# Reading a Nanobody Interface on a Cupin Domain-Containing Protein

Target, a bacterial cupin domain-containing protein: MSTTRIFSSSNFLQPTTEGEPIRSVVTESKDATVVAWIVNSGQEIPAHFHPYGQDTWTILSGQGEYYLDAAGTRTAIASGDVVVAPIGCVHGVVNDGDEPLIFISVVSPAEAGYQRIASEDAYHFACK

Starting binder, a nanobody, with both chains numbered sequentially as shown: QVQLQESGGGLVQAGGSLRLSCAASGSTPRFFFMGWYRQAPGKEREQVAGIRIGGNTAYADSVKGRFTISRDNDTVYLQMNSLKPEDTAVYYCAAKAVDPGNPGSYILYWGQGTQVTVSS

Folding the sequences together gives this model.
């Protein structure tokens, strides 16, 4: 039995071998949206940013190539990493490994917005 | 009912400086981007410099090291140093806000433009 403040991540991680990455909202308030993600082998969360907020990932298991910009700069992430995309910073991930990439995302504030990468953003904004 | 108003344009000799300002007024949304574009006669409008919420900046290669963008709330500035005749153009202020009806898209707002003329 879960409480309103304690959540087991396993209750939000229902894996599948097809389709798009699995996104399950764990809890939400005006201050944050907490999401459990499964990115199966070969799947991608495309490059994007949050115009009004930060996205913080805690990697529970697996590995992936984390996007640092819209130009293809990537870095490896793995279980135990805490990965932060500050406000306006491009991020995303591809799982080019054999095991699921599983992580908790906290988007803060909850109404952080969402913006796909567009061609008029051809400038490479520095992520600080 | 958003209005962007540029100021600070004018005539300057090569090697000189100008500071452009652009203030937003009216029912302003939260702009996640403000920036400057320019259009010289017979050319396409091009991006010059941009700044996002959080302070991230970007510059066209042709102005890096010479131009500095900054922002204070709904006012954006462009400090233009070491000006060249090639910088002659109409400079436009622009701002972007998330489209409430379509969160993956944005609304783009434009100013009227201000002329910058750099003489040799």

Every structure and every binding outcome below is computed, not measured in a laboratory.

## 1. Arg52 to Leu

Q: The starting design is the first template. In CDR2, a variant carries the mutation Arg52 to Leu. Does losing the charge help?

A: Yes, the variant is predicted to bind better, and it becomes the template. Arg52 rests against the target's Phe49 and Phe125, and its side chain hydrogen-bonds to the backbone of Gly88. Leu52 gives up that bond and sits against Gly88 and Phe125. A likely reason is that an uncharged, greasy side chain suits the surface beside Phe125 better than a charged one.

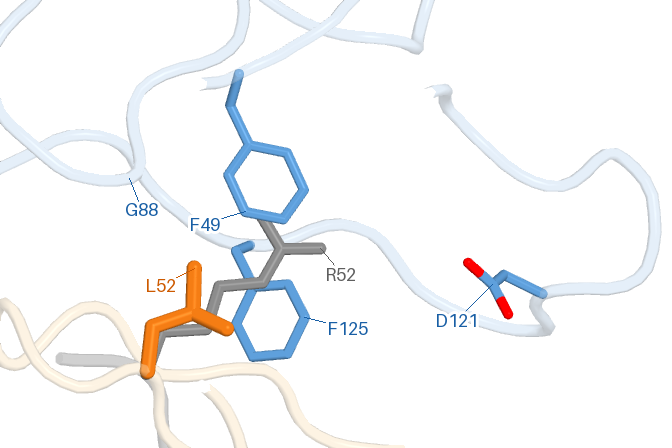
Arg52 to Leu near the target's Phe49, Gly88 and Phe125, with the old side chain in gray, the new one in orange and target residues in blue. Only one of the repeated predictions is pictured each time, with dashes for its possible hydrogen bonds; the text follows the consensus of the predictions, so the two can differ.

## 2. Arg30 to Lys

Q: In CDR1, Arg30 to Lys swaps one positive side chain for another. Does the model notice?

A: Hardly: the variant scores level with the template, which keeps Arg30. Either residue lies against the target's Tyr52 and hydrogen-bonds to it through the binder's own backbone. With the charge and both contacts preserved, a similar result is unsurprising.

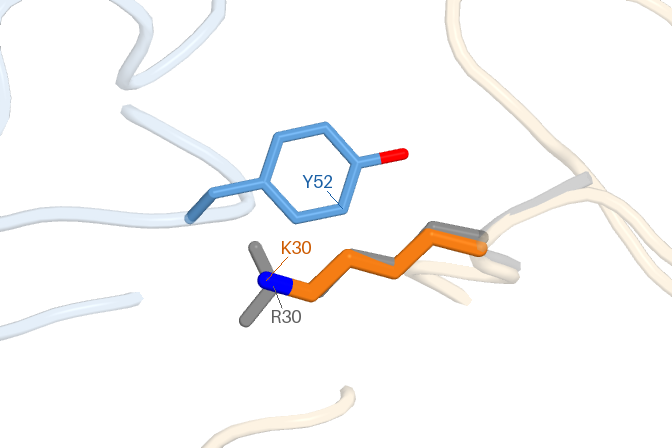
Arg30 to Lys beside the target's Tyr52.

## 3. Gly54 to Ile

Q: Gly54, in CDR2, has no side chain. What happens with Gly54 to Ile?

A: The variant scores far below the template in the model, so Gly54 stays. The glycine only grazes the target's Ile87, and the model cannot place Ile54 reliably. The added bulk probably fits poorly here, though without a trustworthy position the contacts cannot confirm it.

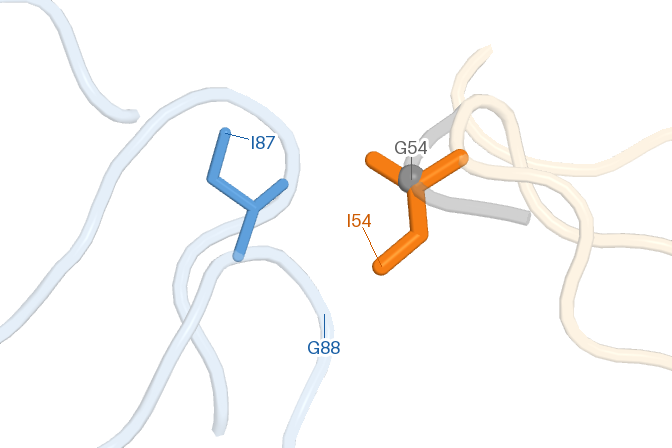
Gly54 to Ile, shown with the target's Ile87 and Gly88.

## 4. Ala58 to Leu

Q: Late in CDR2, Ala58 to Leu enlarges a small nonpolar side chain. Is more greasy surface better?

A: Not here; by the model, this variant is less likely to bind, and the template is unchanged. Ala58 touches the target's Tyr123 and Phe125, whereas Leu58 touches His124 and Phe125. Elsewhere, the binder's Lys96 gains a salt bridge with the target's Asp121, but framework residue Gln47 loses its hydrogen bonds to Asp121 and to the backbone of Ala122. The larger side chain may disturb a close fit, at a cost the salt bridge does not repay.

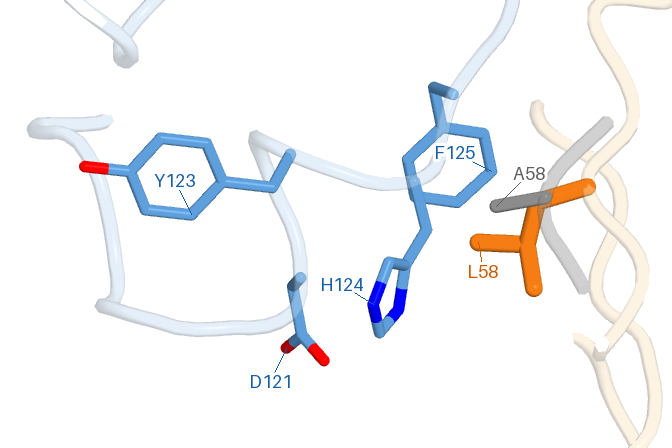
Ala58 to Leu among the target's Tyr123, His124 and Phe125.

## 5. Leu52 to Met with Asn56 to Ser

Q: Two CDR2 mutations arrive together: Leu52 to Met and Asn56 to Ser. Can close relatives stand in for both residues?

A: The pair is predicted to diminish binding, and the template keeps Leu52 and Asn56. Met52 holds the contacts with the target's Gly88 and Phe125 and adds Phe49. Ser56, like Asn56, touches Phe125 and hydrogen-bonds through its side chain to the backbone of Ala126. These local contacts do not explain the drop, and the blame cannot be divided between the two mutations.

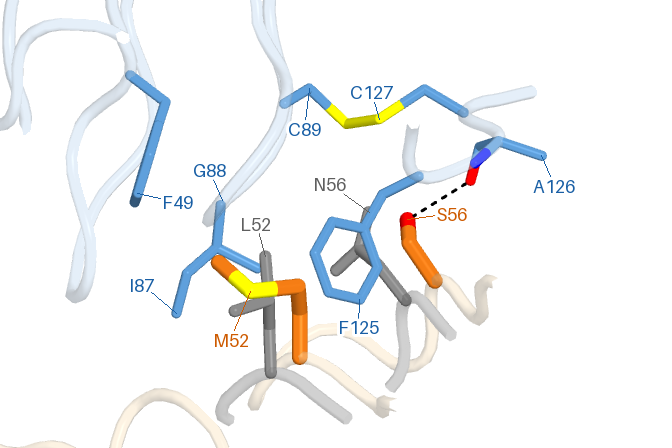
Leu52 to Met and Asn56 to Ser near the target's Gly88, Phe125 and Ala126.

## 6. Gly101 to Asn with Ser105 to Gly

Q: In CDR3, Gly101 to Asn adds a side chain while Ser105 to Gly removes one. What is the combined effect?

A: The model expects this variant to bind better, so both mutations enter the template. Residue 101 has no steady target contact before or after. Residue 105 keeps its backbone hydrogen bond to the target's Gln115, which never needed the serine side chain. Nearby, the backbones of Pro103 and Gly104 gain hydrogen bonds to the target's Arg116. A slightly resettled loop could account for the gain, but neither mutation can claim it alone.

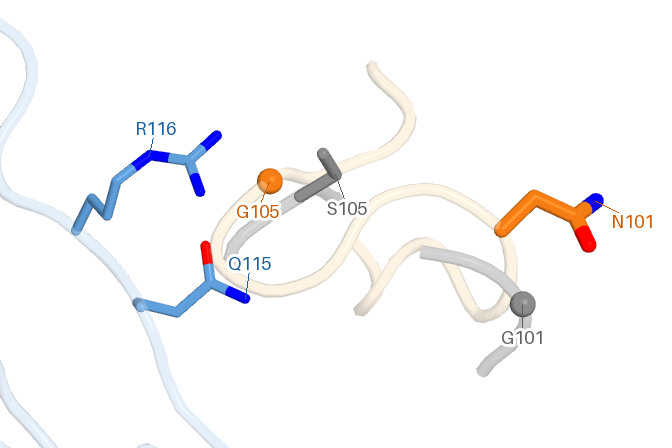
Gly101 to Asn and Ser105 to Gly, with the target's Gln115 and Arg116.

## 7. Leu52 to Tyr

Q: Back in CDR2, Leu52 to Tyr brings an aromatic ring and a polar group. Does the site welcome them?

A: No, this variant is predicted to bind far worse, and Leu52 remains in the template. On paper Tyr52 looks busy: it touches the target's Ile87, Gly88 and Cys127, and its side chain hydrogen-bonds to the backbone of Phe125. Yet the whole pose shifts, and the binder's Phe32 loses the target's Gln115. Tyrosine is probably too large to fit without moving the binder, so extra contacts are no guarantee of a better score.

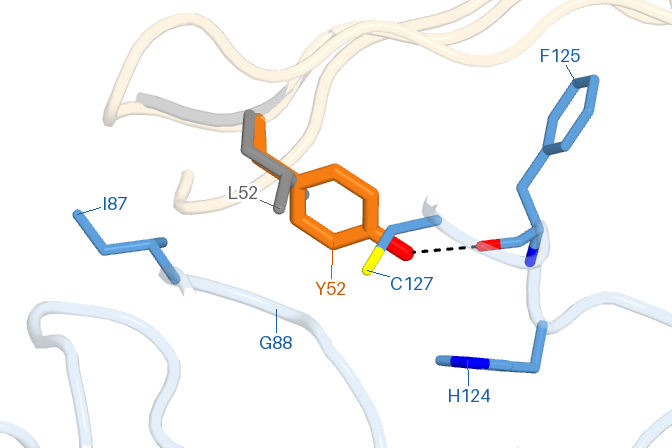
Leu52 to Tyr near the target's Ile87, Gly88 and Phe125, with the old binder laid onto the new pose.

## 8. Asp99 to Pro

Q: In CDR3, Asp99 to Pro replaces a charged residue with a rigid one. Can it matter?

A: It can: the variant scores above the template in the model and replaces it. Residue 99 has no steady target contact in either form, so any effect must be indirect. Neighboring Val98 now meets the target's Pro51 and hydrogen-bonds through its backbone to Tyr52. Pro103 exchanges its bond to Arg116 for a backbone-to-backbone one with Tyr114, while Gly104 loses its bond to Arg116. Perhaps the stiffer proline favors a more suitable loop shape.

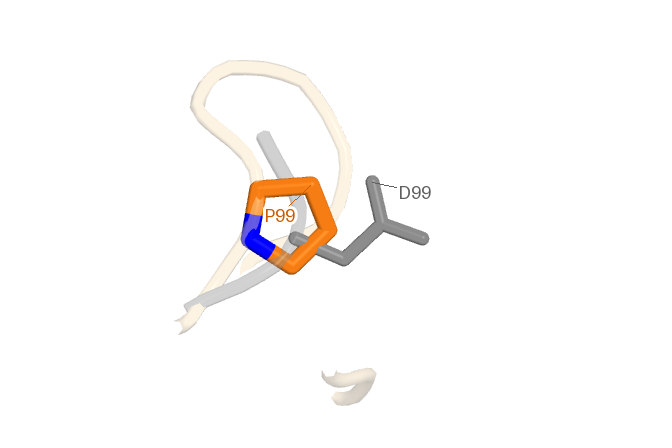
Asp99 to Pro, with the old binder laid onto the new pose and no target residue close enough to be drawn.

## 9. Asn56 to His with Gly105 to Arg

Q: One variant joins Asn56 to His in CDR2 with Gly105 to Arg in CDR3. Do two larger, more polar side chains pay off?

A: The model makes this variant far less likely to bind, and the template stands. His56 hydrogen-bonds to the backbones of the target's Ile87 and Ala126 and touches Gly88, Cys89 and Cys127, but Asn56's contact with Phe125 is gone. Arg105 keeps the backbone hydrogen bond to Gln115, while Pro103 loses its bond to Tyr114. Added bulk may be poorly tolerated, but the pair does not show at which position.

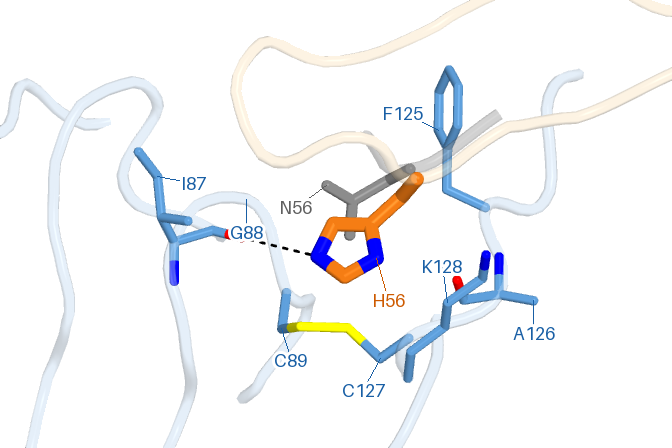
Asn56 to His near the target's Ile87, Phe125 and Ala126.

## 10. Gly54 to Leu

Q: Gly54 to Leu puts a flexible, greasy side chain in CDR2. Does it find a use?

A: Only at a price, for the variant is predicted to bind worse and the template keeps glycine. Leu54 does settle against the target's Ile87, but the binder's neighboring Ile53 loses that same residue. The newcomer seems to displace a contact rather than add one, probably because of its size.

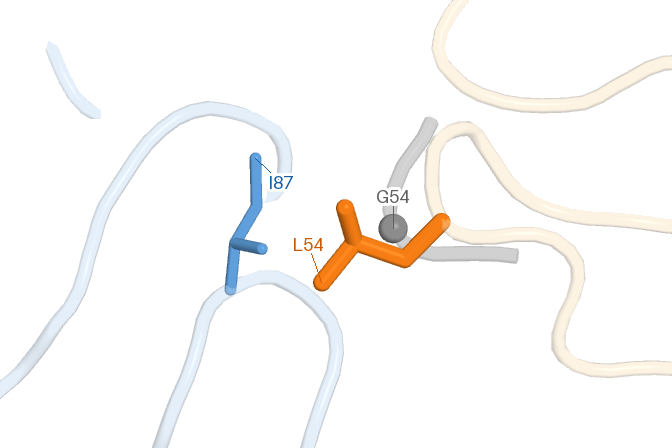
Gly54 to Leu beside the target's Ile87.

## 11. Ile53 to Pro with Gly104 to Arg

Q: Ile53 to Pro in CDR2 comes with Gly104 to Arg in CDR3. How does the interface respond?

A: Badly, by prediction: binding is greatly diminished, and neither mutation is kept. Ile53 sits against the target's Tyr52 and Ile87, while Pro53 sits against Ile87 and Gly88. Arg104 gains a firmer contact with Tyr114, but the binder's Asn56 loses both Phe125 and its hydrogen bond to Ala126. Losing the Tyr52 contact may contribute, though the two mutations cannot be separated.

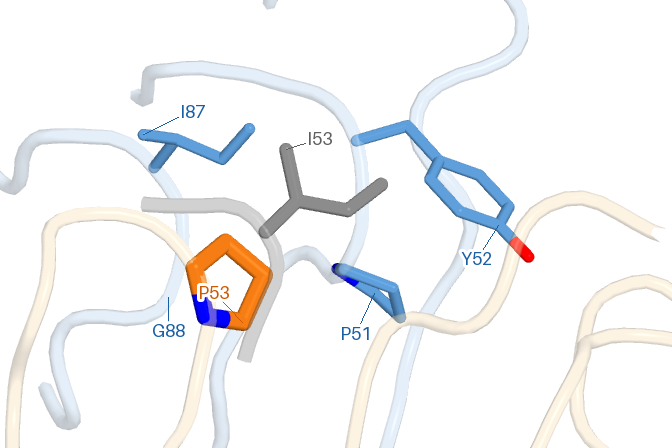
Ile53 to Pro near the target's Tyr52, Ile87 and Gly88.

## 12. Ile53 to Val with Gly105 to Ile

Q: Ile53 to Val trims a side chain in CDR2, while Gly105 to Ile adds one in CDR3. Is this a fair exchange?

A: The variant scores far below the template in the model, which is left as it was. Val53 still reaches the target's Ile87 but not Tyr52, as might be expected of a smaller side chain. Ile105 retains the backbone hydrogen bond to Gln115. Gln47 and Asn56 also lose contacts, and the share owed to each mutation is unknown.

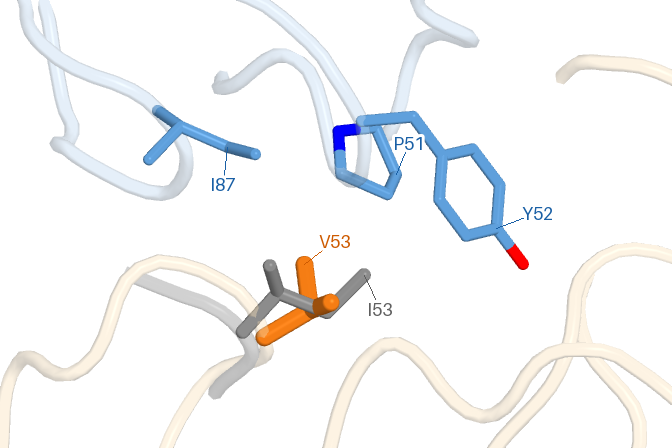
Ile53 to Val near the target's Tyr52 and Ile87.

## 13. Gly50 to Ile

Q: Gly50 to Ile adds a branched side chain at the start of CDR2. Is there room?

A: Apparently not: this variant is predicted to bind far worse, and Gly50 stays in the template. Glycine makes only slight contact with the target's Tyr123 and Phe125, and Ile50 has no dependable modelled position. Crowding is a reasonable guess, not something the contacts prove.

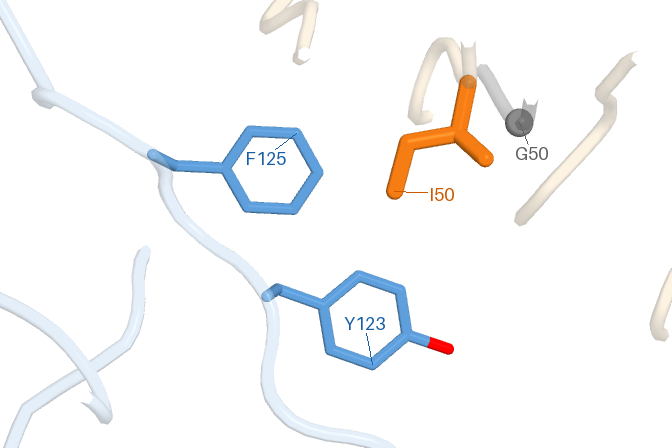
Gly50 to Ile near the target's Tyr123 and Phe125.

## 14. Phe33 to Val

Q: In CDR1, Phe33 to Val keeps a greasy side chain but drops the aromatic ring. Is greasy enough?

A: It is not, by the model, which rates the variant far less likely to bind; the template holds. Both residues touch the target's Phe125, and the binder's Asn56 even gains contact with Ala126. Valine is smaller and not aromatic, so it probably covers Phe125 less well.

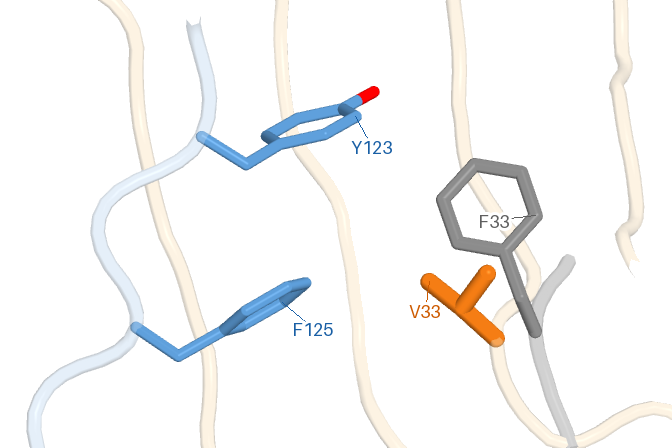
Phe33 to Val near the target's Tyr123 and Phe125.

## 15. Asn56 to Thr

Q: Asn56 to Thr, in CDR2, leaves a smaller polar side chain. Can it do the same job?

A: Not fully, since the variant is predicted to diminish binding and Asn56 remains. Thr56 touches the target's Phe125 and Ala126 but loses the side-chain hydrogen bond to Ala126's backbone. That loss is a plausible reason for the decline.

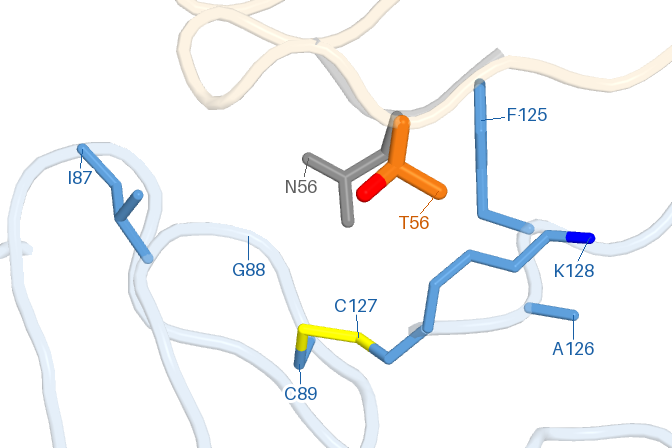
Asn56 to Thr near the target's Phe125 and Ala126.

## 16. Val98 to Trp with Pro103 to Glu

Q: Two CDR3 mutations, Val98 to Trp and Pro103 to Glu, bring a large ring and a negative charge. Does the loop accept them?

A: The model expects far worse binding, and the template does not change. Val98 meets the target's Pro51 and Tyr52, and Pro103 shares a backbone hydrogen bond with Tyr114. Neither replacement can be placed reliably, so the cause stays open, as does each mutation's share.

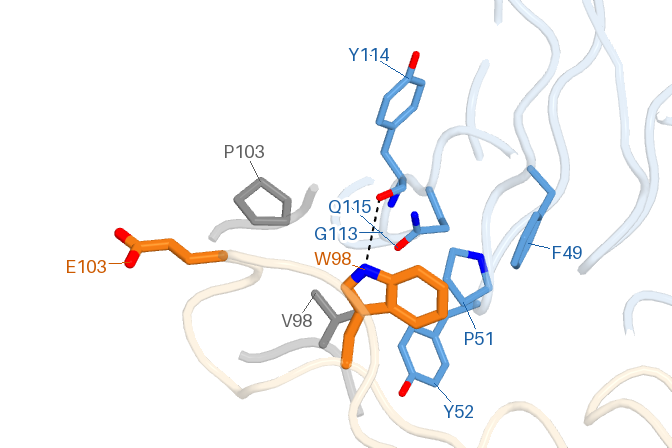
Val98 to Trp and Pro103 to Glu near the target's Pro51, Tyr52 and Tyr114.

## 17. Ile53 to Gln

Q: Ile53 to Gln, alone in CDR2, replaces a greasy side chain with a polar one. What follows?

A: A large predicted loss of binding, so the template retains Ile53. Gln53 still touches the target's Ile87 but no longer Tyr52. A polar side chain is probably a poor substitute between these two residues.

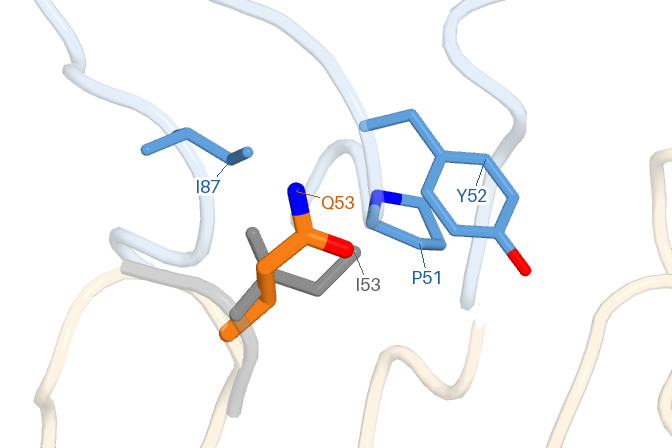
Ile53 to Gln near the target's Tyr52 and Ile87.

## 18. Gly105 to Glu

Q: Gly105 to Glu gives this CDR3 position a long, negatively charged side chain. Does the backbone contact carry it through?

A: No, the variant scores below the template in the model. Glu105 still makes the backbone hydrogen bond to the target's Gln115, so the contacts do not explain the loss. The added size or charge may be unwelcome.

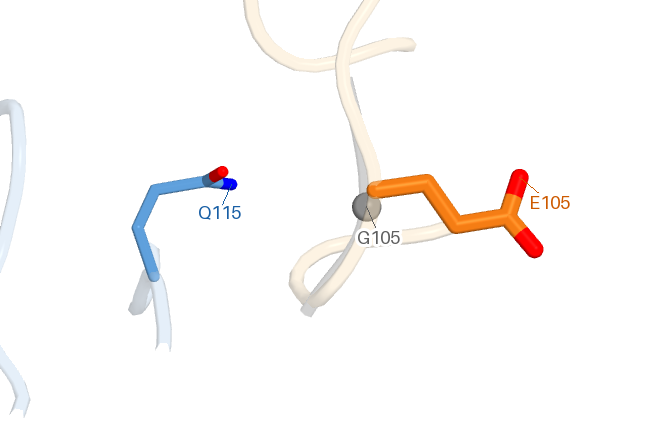
Gly105 to Glu beside the target's Gln115.

## The final design

The best design is the template from trial 8, carrying Arg52 to Leu, Gly101 to Asn, Ser105 to Gly and Asp99 to Pro. It is predicted to bind far better than the starting design, with moderate confidence in its interface.

Final binder: QVQLQESGGGLVQAGGSLRLSCAASGSTPRFFFMGWYRQAPGKEREQVAGILIGGNTAYADSVKGRFTISRDNDTVYLQMNSLKPEDTAVYYCAAKAVPPNNPGGYILYWGQGTQVTVSS

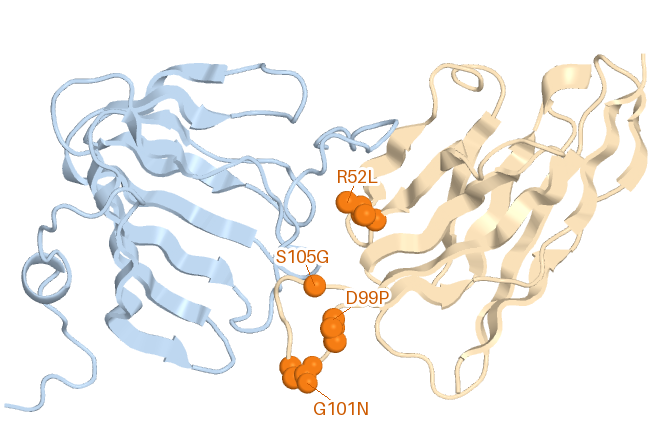
The whole final complex, with the target pale blue, the binder pale orange and the side chains that differ from the start as orange spheres.

## What this target wants from a binder

The predictions favor a greasy, closely fitted CDR2 against the target's Ile87, Gly88 and Phe125. Position 52 prefers leucine to arginine or the bulkier tyrosine; methionine is less certain, having been tried only alongside another mutation. Position 53 favors isoleucine, which reaches both Tyr52 and Ile87. Asparagine suits position 56, where it combines contact with Phe125 and a side-chain hydrogen bond to Ala126's backbone.

Small residues are favored where space seems short: glycine at 50 and 54, and alanine at 58. In CDR1, position 33 wants an aromatic phenylalanine against Phe125, while position 30 accepts arginine or lysine beside Tyr52.

In CDR3, backbone hydrogen bonds to Tyr52, Tyr114 and Gln115 recur in the best model. Glycine is the safest choice at 105, and proline at 99 helps without touching the target. The evidence for valine at 98 and proline at 103 is weaker, because their replacements were tried only together.

Above all, avoid adding bulk or polarity merely to collect contacts: several variants gain them and are still predicted to bind worse.